Designing a minibinder against a MarR family EPS-associated transcriptional regulator

The site on this bacterial MarR family EPS-associated transcriptional regulator posed a problem of mixed chemistry. Its helices, strands and loops set greasy and aromatic side chains among arginines and small polar groups, so a binder had to cover nonpolar surface without leaving buried polar atoms unpaired. All structures and binding outcomes described here came from a structure prediction model, and none was measured.

Target sequence: MNTGLGLEIQYRLLKLLSNEAGLSQREMAKRIGVSLGIVNVFLADLSRRGLVIVQRTRMIGNRMKYRYLLTSAGMEEKTRLAMNFLKLRIEDYEKIKSEIRELAEEVAPPEEVLLKGRAKGTT

Starting design, a helical minibinder of 80 residues: SLKEMLKVIVEFFASAIIEEVTEEAVEEGKITEETADKIIKEMMEEAKEKIKDVDLENPEERAKFLDMMEEKVIERVKSQ

Backbone model:
């Protein structure tokens, strides 16, 4: 439920619904690039939590059309997830920056080599 | 129970998927409303039987089941 991938899919669904009201499950799956079944698993959880609601519209005859809408609580949760992802991305950036620094130090020439190059190149 | 709640939820979403596919087909002129109503009824009956073989507490099995139902209703519409 709170895995990194699961949180990313959850956030993307909430963000999509915050920008485009009334999308269907199949439309959401196409936009996010995951299967309909995966979208449904997350939508069922979001609906259970009151973050998304189903809009049903009577069609001609006895058929119904289903659309999914973000609630105000869902908007709040979208914001919380965005802040959490921002925090995680900042932590990842600092880790990558540290790793780059370590690699740069490994490939930097030794001080002795630098001094030898300077002496040879005196003008 | 959790299993009974999940069954109701999955059946609800199966219904939504089946109705979405058939409504799209009606709007495109591929089937009549009468045919759509028949397909919806038949596909829901199949969903209720097939769901008995699904481990509903397993999200991957719920996802696969709903993907299968989408494929089946699309095939049913095309075969009309």

The first variant, E70D, shortened a glutamate in the binder's third helix that formed a salt bridge with target Arg26 and lay against target Leu36. Predicted binding was weaker, and the model could not place the variant reliably. Aspartate kept the charge but probably lacked the reach to serve both partners.

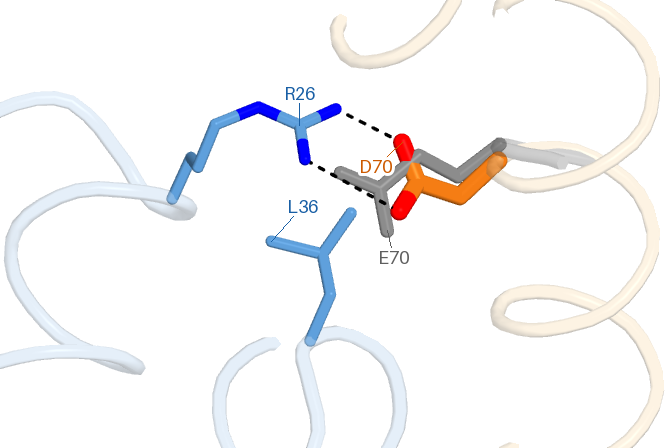
E70D beside target Arg26 and Leu36, with the old side chain in gray, the new one in orange and target residues in blue. Each close-up shows one of several predicted models, with close polar atoms joined by dashes; the text follows the consensus of the predictions, so the two can differ.

The next variant combined F13N and D67E. Binder Phe13, in the first helix, had rested on target Asn40, Ala44 and Tyr68, while binder Asp67, in the third, hydrogen-bonded to target Ser35 and the backbone of Leu36 and Gly37. The pair was expected to reduce affinity, and no dependable complex emerged. Either the loss of the ring or the lengthening of the acid could have been responsible.

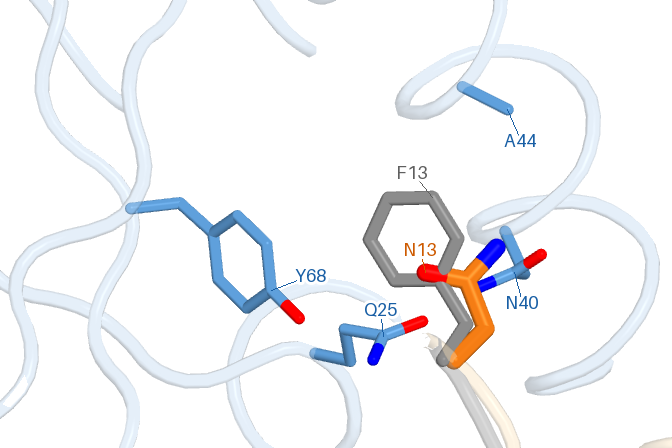
F13N laid onto the earlier design's pose, near target Gln25, Asn40, Ala44 and Tyr68.

A63L and D67N altered neighboring turns of the third helix, where binder Ala63 sat against target Gly37 and Asp67 made its hydrogen bonds. Together they were computed to be unfavorable, with the binding mode left uncertain. Leucine may have crowded the target helix, and asparagine gave up a charge suited to the backbone NH groups at that helix's start, but the effects could not be separated.

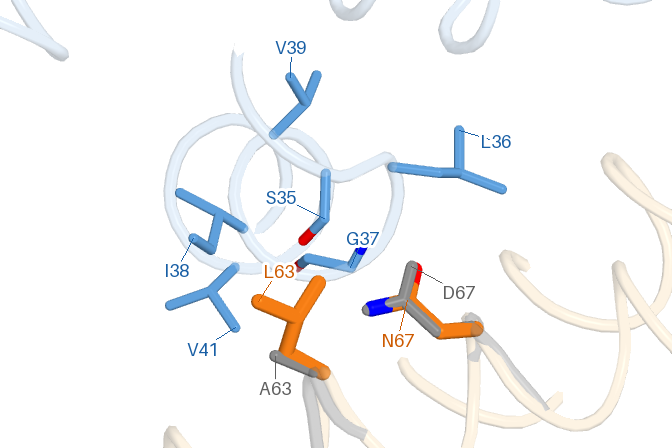
A63L and D67N laid onto the earlier design's pose, along target Ser35 to Val39 and Val41.

E20M with E70Q neutralized binder Glu20, which touched target Ser24 from the first helix, and Glu70, the partner of target Arg26. This variant was expected to hurt binding and had no trustworthy placement. Removing negative charge near an arginine was a plausible cause, though neither mutation was tested alone.

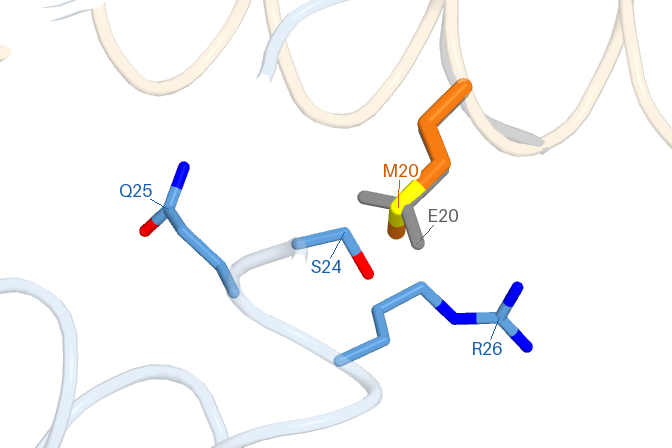
E20M laid onto the earlier design's pose, beside target Ser24, Gln25 and Arg26.

Another variant paired E20Y, at the contact with target Ser24, with I40L, at a second-helix residue that only grazed target Arg63. Predicted binding was weaker, and the model settled on no clear arrangement. A bulky ring may have suited the polar surroundings of binder position 20 poorly, although the leucine could also have contributed.

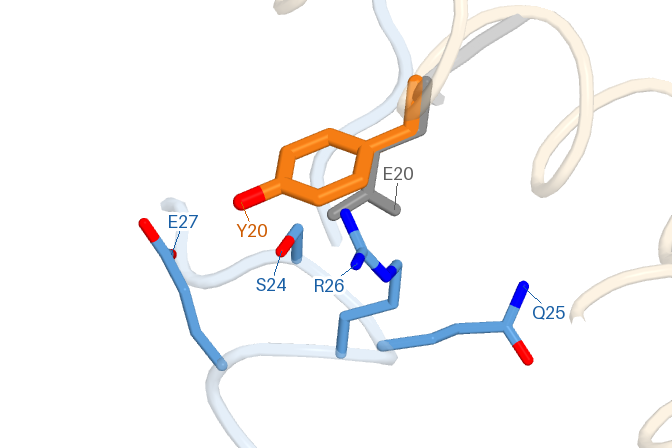
E20Y laid onto the earlier design's pose, near target Ser24, Gln25, Arg26 and Glu27.

A16G removed the methyl group that the binder's first helix pressed against target Tyr66. The mutation was expected to reduce affinity, and the docking became unreliable. Glycine probably cost both a snug nonpolar contact and some helix stability.

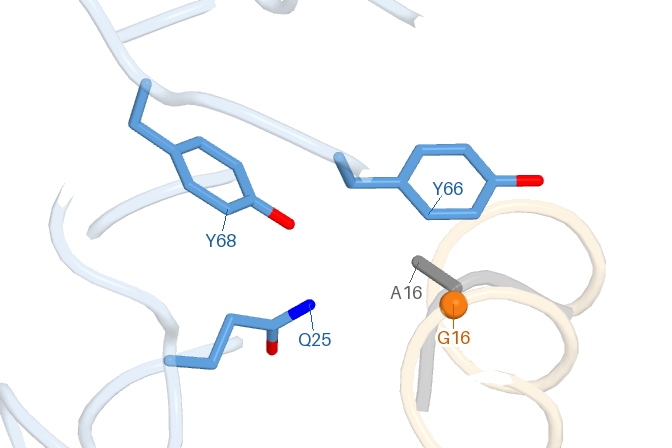
A16G near target Gln25, Tyr66 and Tyr68.

P59R replaced a proline near the start of the binder's third helix that brushed target Val41. It was computed to be unfavorable and gave no credible complex. So faint a contact did little to explain the result; the proline's rigidity may have helped shape the binder itself.

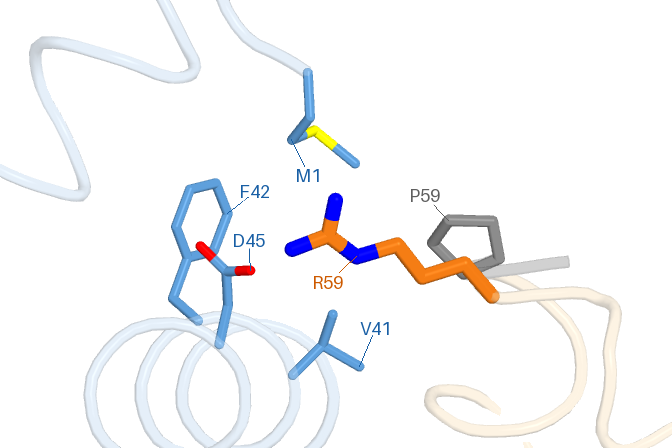
P59R near target Met1, Val41, Phe42 and Asp45.

D67S changed only the binder aspartate that bonded to target Ser35 and the Leu36 and Gly37 backbone. Predicted binding was weaker, with no well-defined pose, and the starting sequence remained the working design. The start of a helix exposes NH groups and a partial positive charge, which a short carboxylate probably matched better than serine, or the glutamate and asparagine tried earlier.

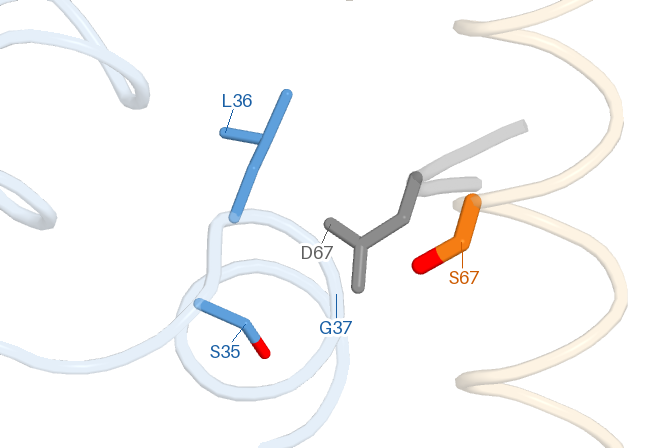
D67S beside target Ser35, Leu36 and Gly37.

D37E lengthened an acid in the binder's second helix that had only a marginal contact with target Arg63. It was expected to enhance affinity, and the variant became the working design. Glu37 hydrogen-bonded to the backbone of target Asn62, and binder Phe13 gained a contact with target Leu43. The extra methylene apparently brought the carboxylate within reach of the target's loop.

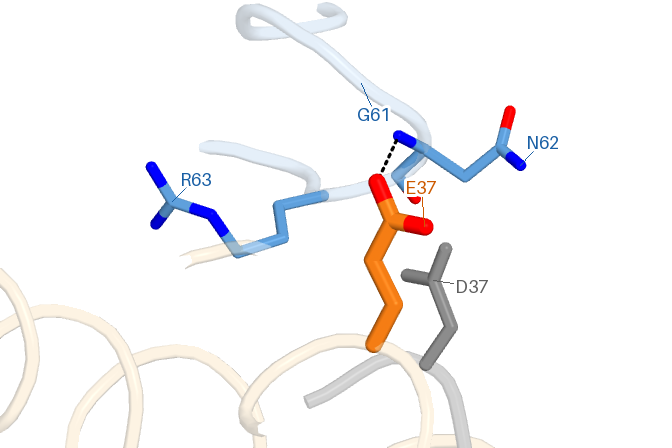
D37E beside target Gly61, Asn62 and Arg63.

E20R reversed the charge of binder Glu20, which in the working design lay against target Ser24 and Gln25 and hydrogen-bonded to the Gln25 backbone and Tyr68. Predicted binding was much weaker, and the variant could not be positioned with confidence. Arginine could not accept those hydrogen bonds and would have brought positive charge near target Arg26. Like methionine and tyrosine, it seemed a poor substitute for a carboxylate here.

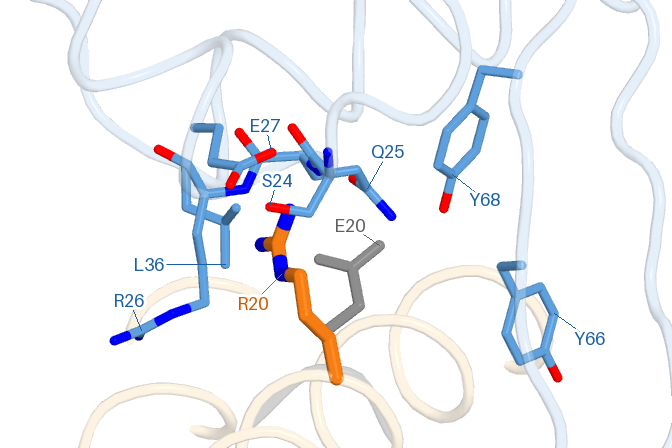
E20R laid onto the earlier design's pose, among target Ser24 to Glu27, Leu36, Tyr66 and Tyr68.

A63K put a long, charged side chain where binder Ala63 met target Gly37. This was computed to be strongly unfavorable, and no convincing complex resulted. A glycine lets a neighboring helix come very close, which probably left too little room for lysine, as it may have for leucine.

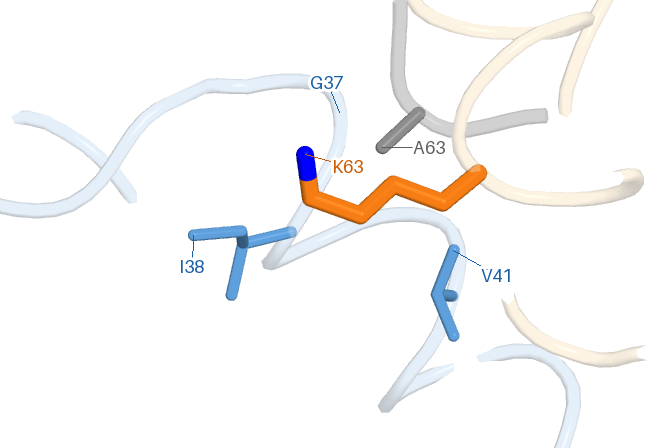
A63K near target Gly37, Ile38 and Val41.

L66M exchanged a branched leucine in the binder's third helix, in contact with target Asn40, for methionine. The mutation was expected to help and was carried forward. Met66 still lay against target Asn40, while binder Asp67 lost its hydrogen bond to the target Leu36 backbone. These contacts did not account for the gain, though a flexible, unbranched chain may have fitted more easily.

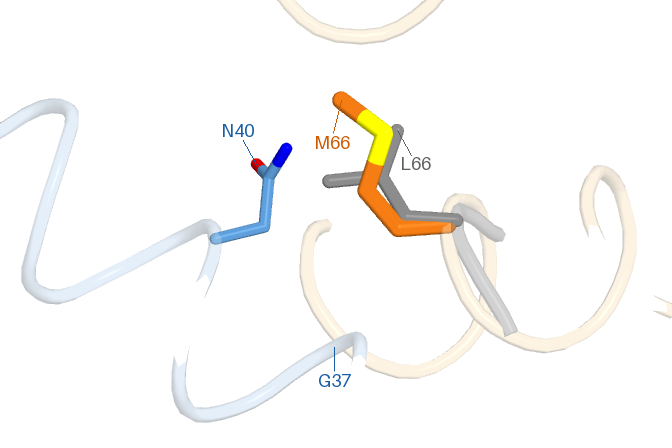
L66M beside target Gly37 and Asn40.

A63K was then tried in the working design that contained Met66, where binder Ala63 still faced target Gly37. It was expected to reduce affinity sharply, again without a reliable pose. The nearby methionine had apparently opened no room for lysine.

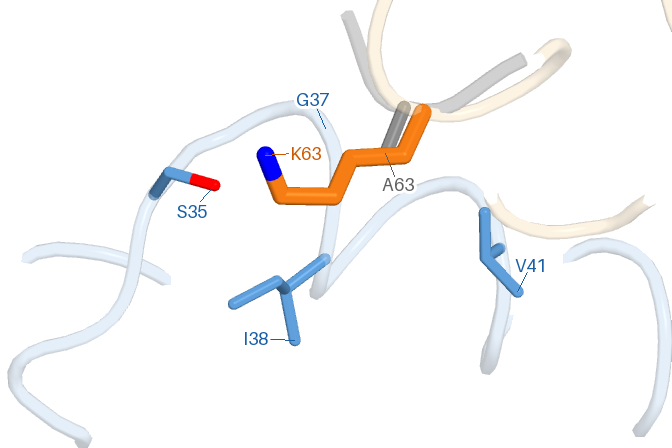
A63K in the Met66 background, near target Ser35, Gly37, Ile38 and Val41.

F13A removed the ring from binder Phe13, which by then covered target Asn40, Leu43, Ala44 and Val54. Predicted binding was weaker. Ala13 only skimmed target Asn40, and binder Glu23 lost a salt bridge with target Lys65. This largely nonpolar patch seemed to need a big hydrophobic side chain, consistent with the earlier variant carrying asparagine.

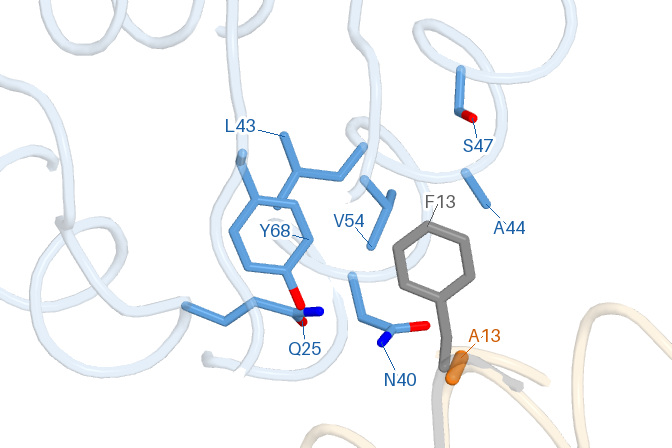
F13A among target Gln25, Asn40, Leu43, Ala44, Ser47, Val54 and Tyr68.

I17V trimmed a first-helix isoleucine of the binder that touched target Leu36 and Asn40. The change was computed to be favorable and entered the working design. Val17 kept the contact with target Leu36 but no longer reached Asn40. Isoleucine may have put too much nonpolar bulk next to that polar amide.

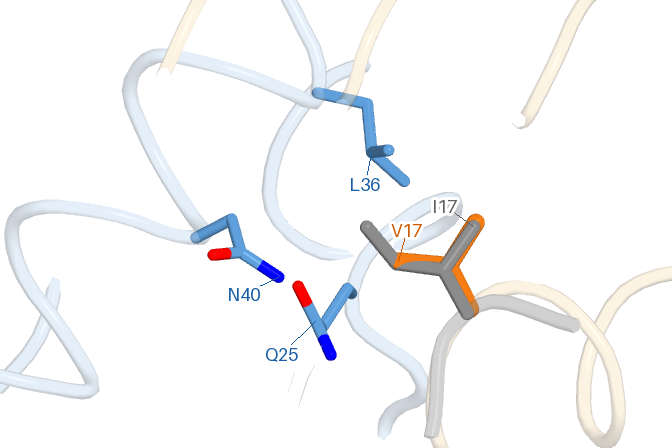
I17V near target Gln25, Leu36 and Asn40.

V17D and V21I were made together, at binder valines that rested on target Leu36 and Arg26, respectively. Predicted binding was stronger, and both were kept. Asp17 hydrogen-bonded to target Gln25 and Asn40 and lay against Gln25 and Leu36, while Ile21 stayed on target Arg26. Binder Glu20, Glu23 and Pro59 gained packing contacts with target Tyr68, Met59 and Met1, respectively; binder Phe12, Phe13 and Glu20 lost theirs with target Arg56, Asn40 and Gln25. Pairing the target's amides with a small acid offered a likely explanation, but neither mutation could be credited alone.

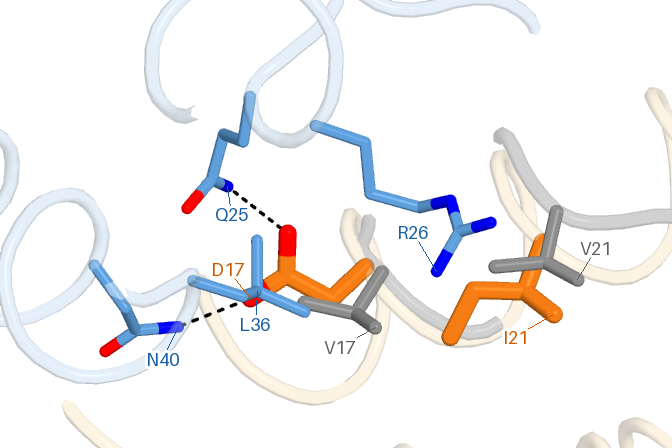
V17D and V21I beside target Gln25, Arg26, Leu36 and Asn40.

That variant was the best overall, differing from the start by I17D, V21I, D37E and L66M. Its predicted binding was far stronger than the starting design's, and its interface was modelled with confidence.

Final design: SLKEMLKVIVEFFASADIEEITEEAVEEGKITEETAEKIIKEMMEEAKEKIKDVDLENPEERAKFMDMMEEKVIERVKSQ

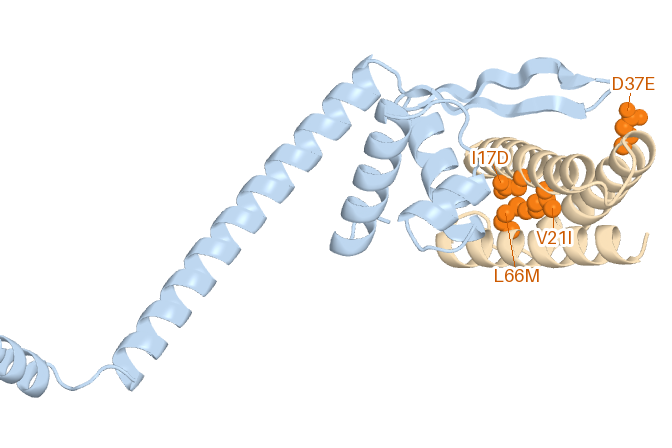
The whole final complex, with the target in pale blue, the binder in pale orange and side chains that differ from the start as orange spheres.

The predictions favored a binder with a nonpolar center bordered by acids of the appropriate length. Binder Phe13 supplied a large ring for target Leu43, Ala44 and Val54, Ala16 a methyl for target Tyr66, and Ala63 a small side chain opposite target Gly37. Methionine was preferred to leucine at binder position 66, next to target Asn40. Binder Ile9 and Phe12 extended the nonpolar contact in the final model but were never varied.

Among the acids, the predictions favored binder Asp67 at the helix start by target Ser35, Glu20 for the target Gln25 backbone and Tyr68, Glu70 for target Arg26, and Glu37 for the target Asn62 backbone. Binder position 17 did better with less nonpolar bulk, and aspartate there, tested only alongside Ile21, paired with target Gln25 and Asn40. The changes to avoid, by these predictions, were above all a positive charge at binder position 20 and a long side chain at 63, followed by shrinking Phe13 or Ala16, replacing Pro59 with arginine, and altering the length or charge of Asp67 or Glu70.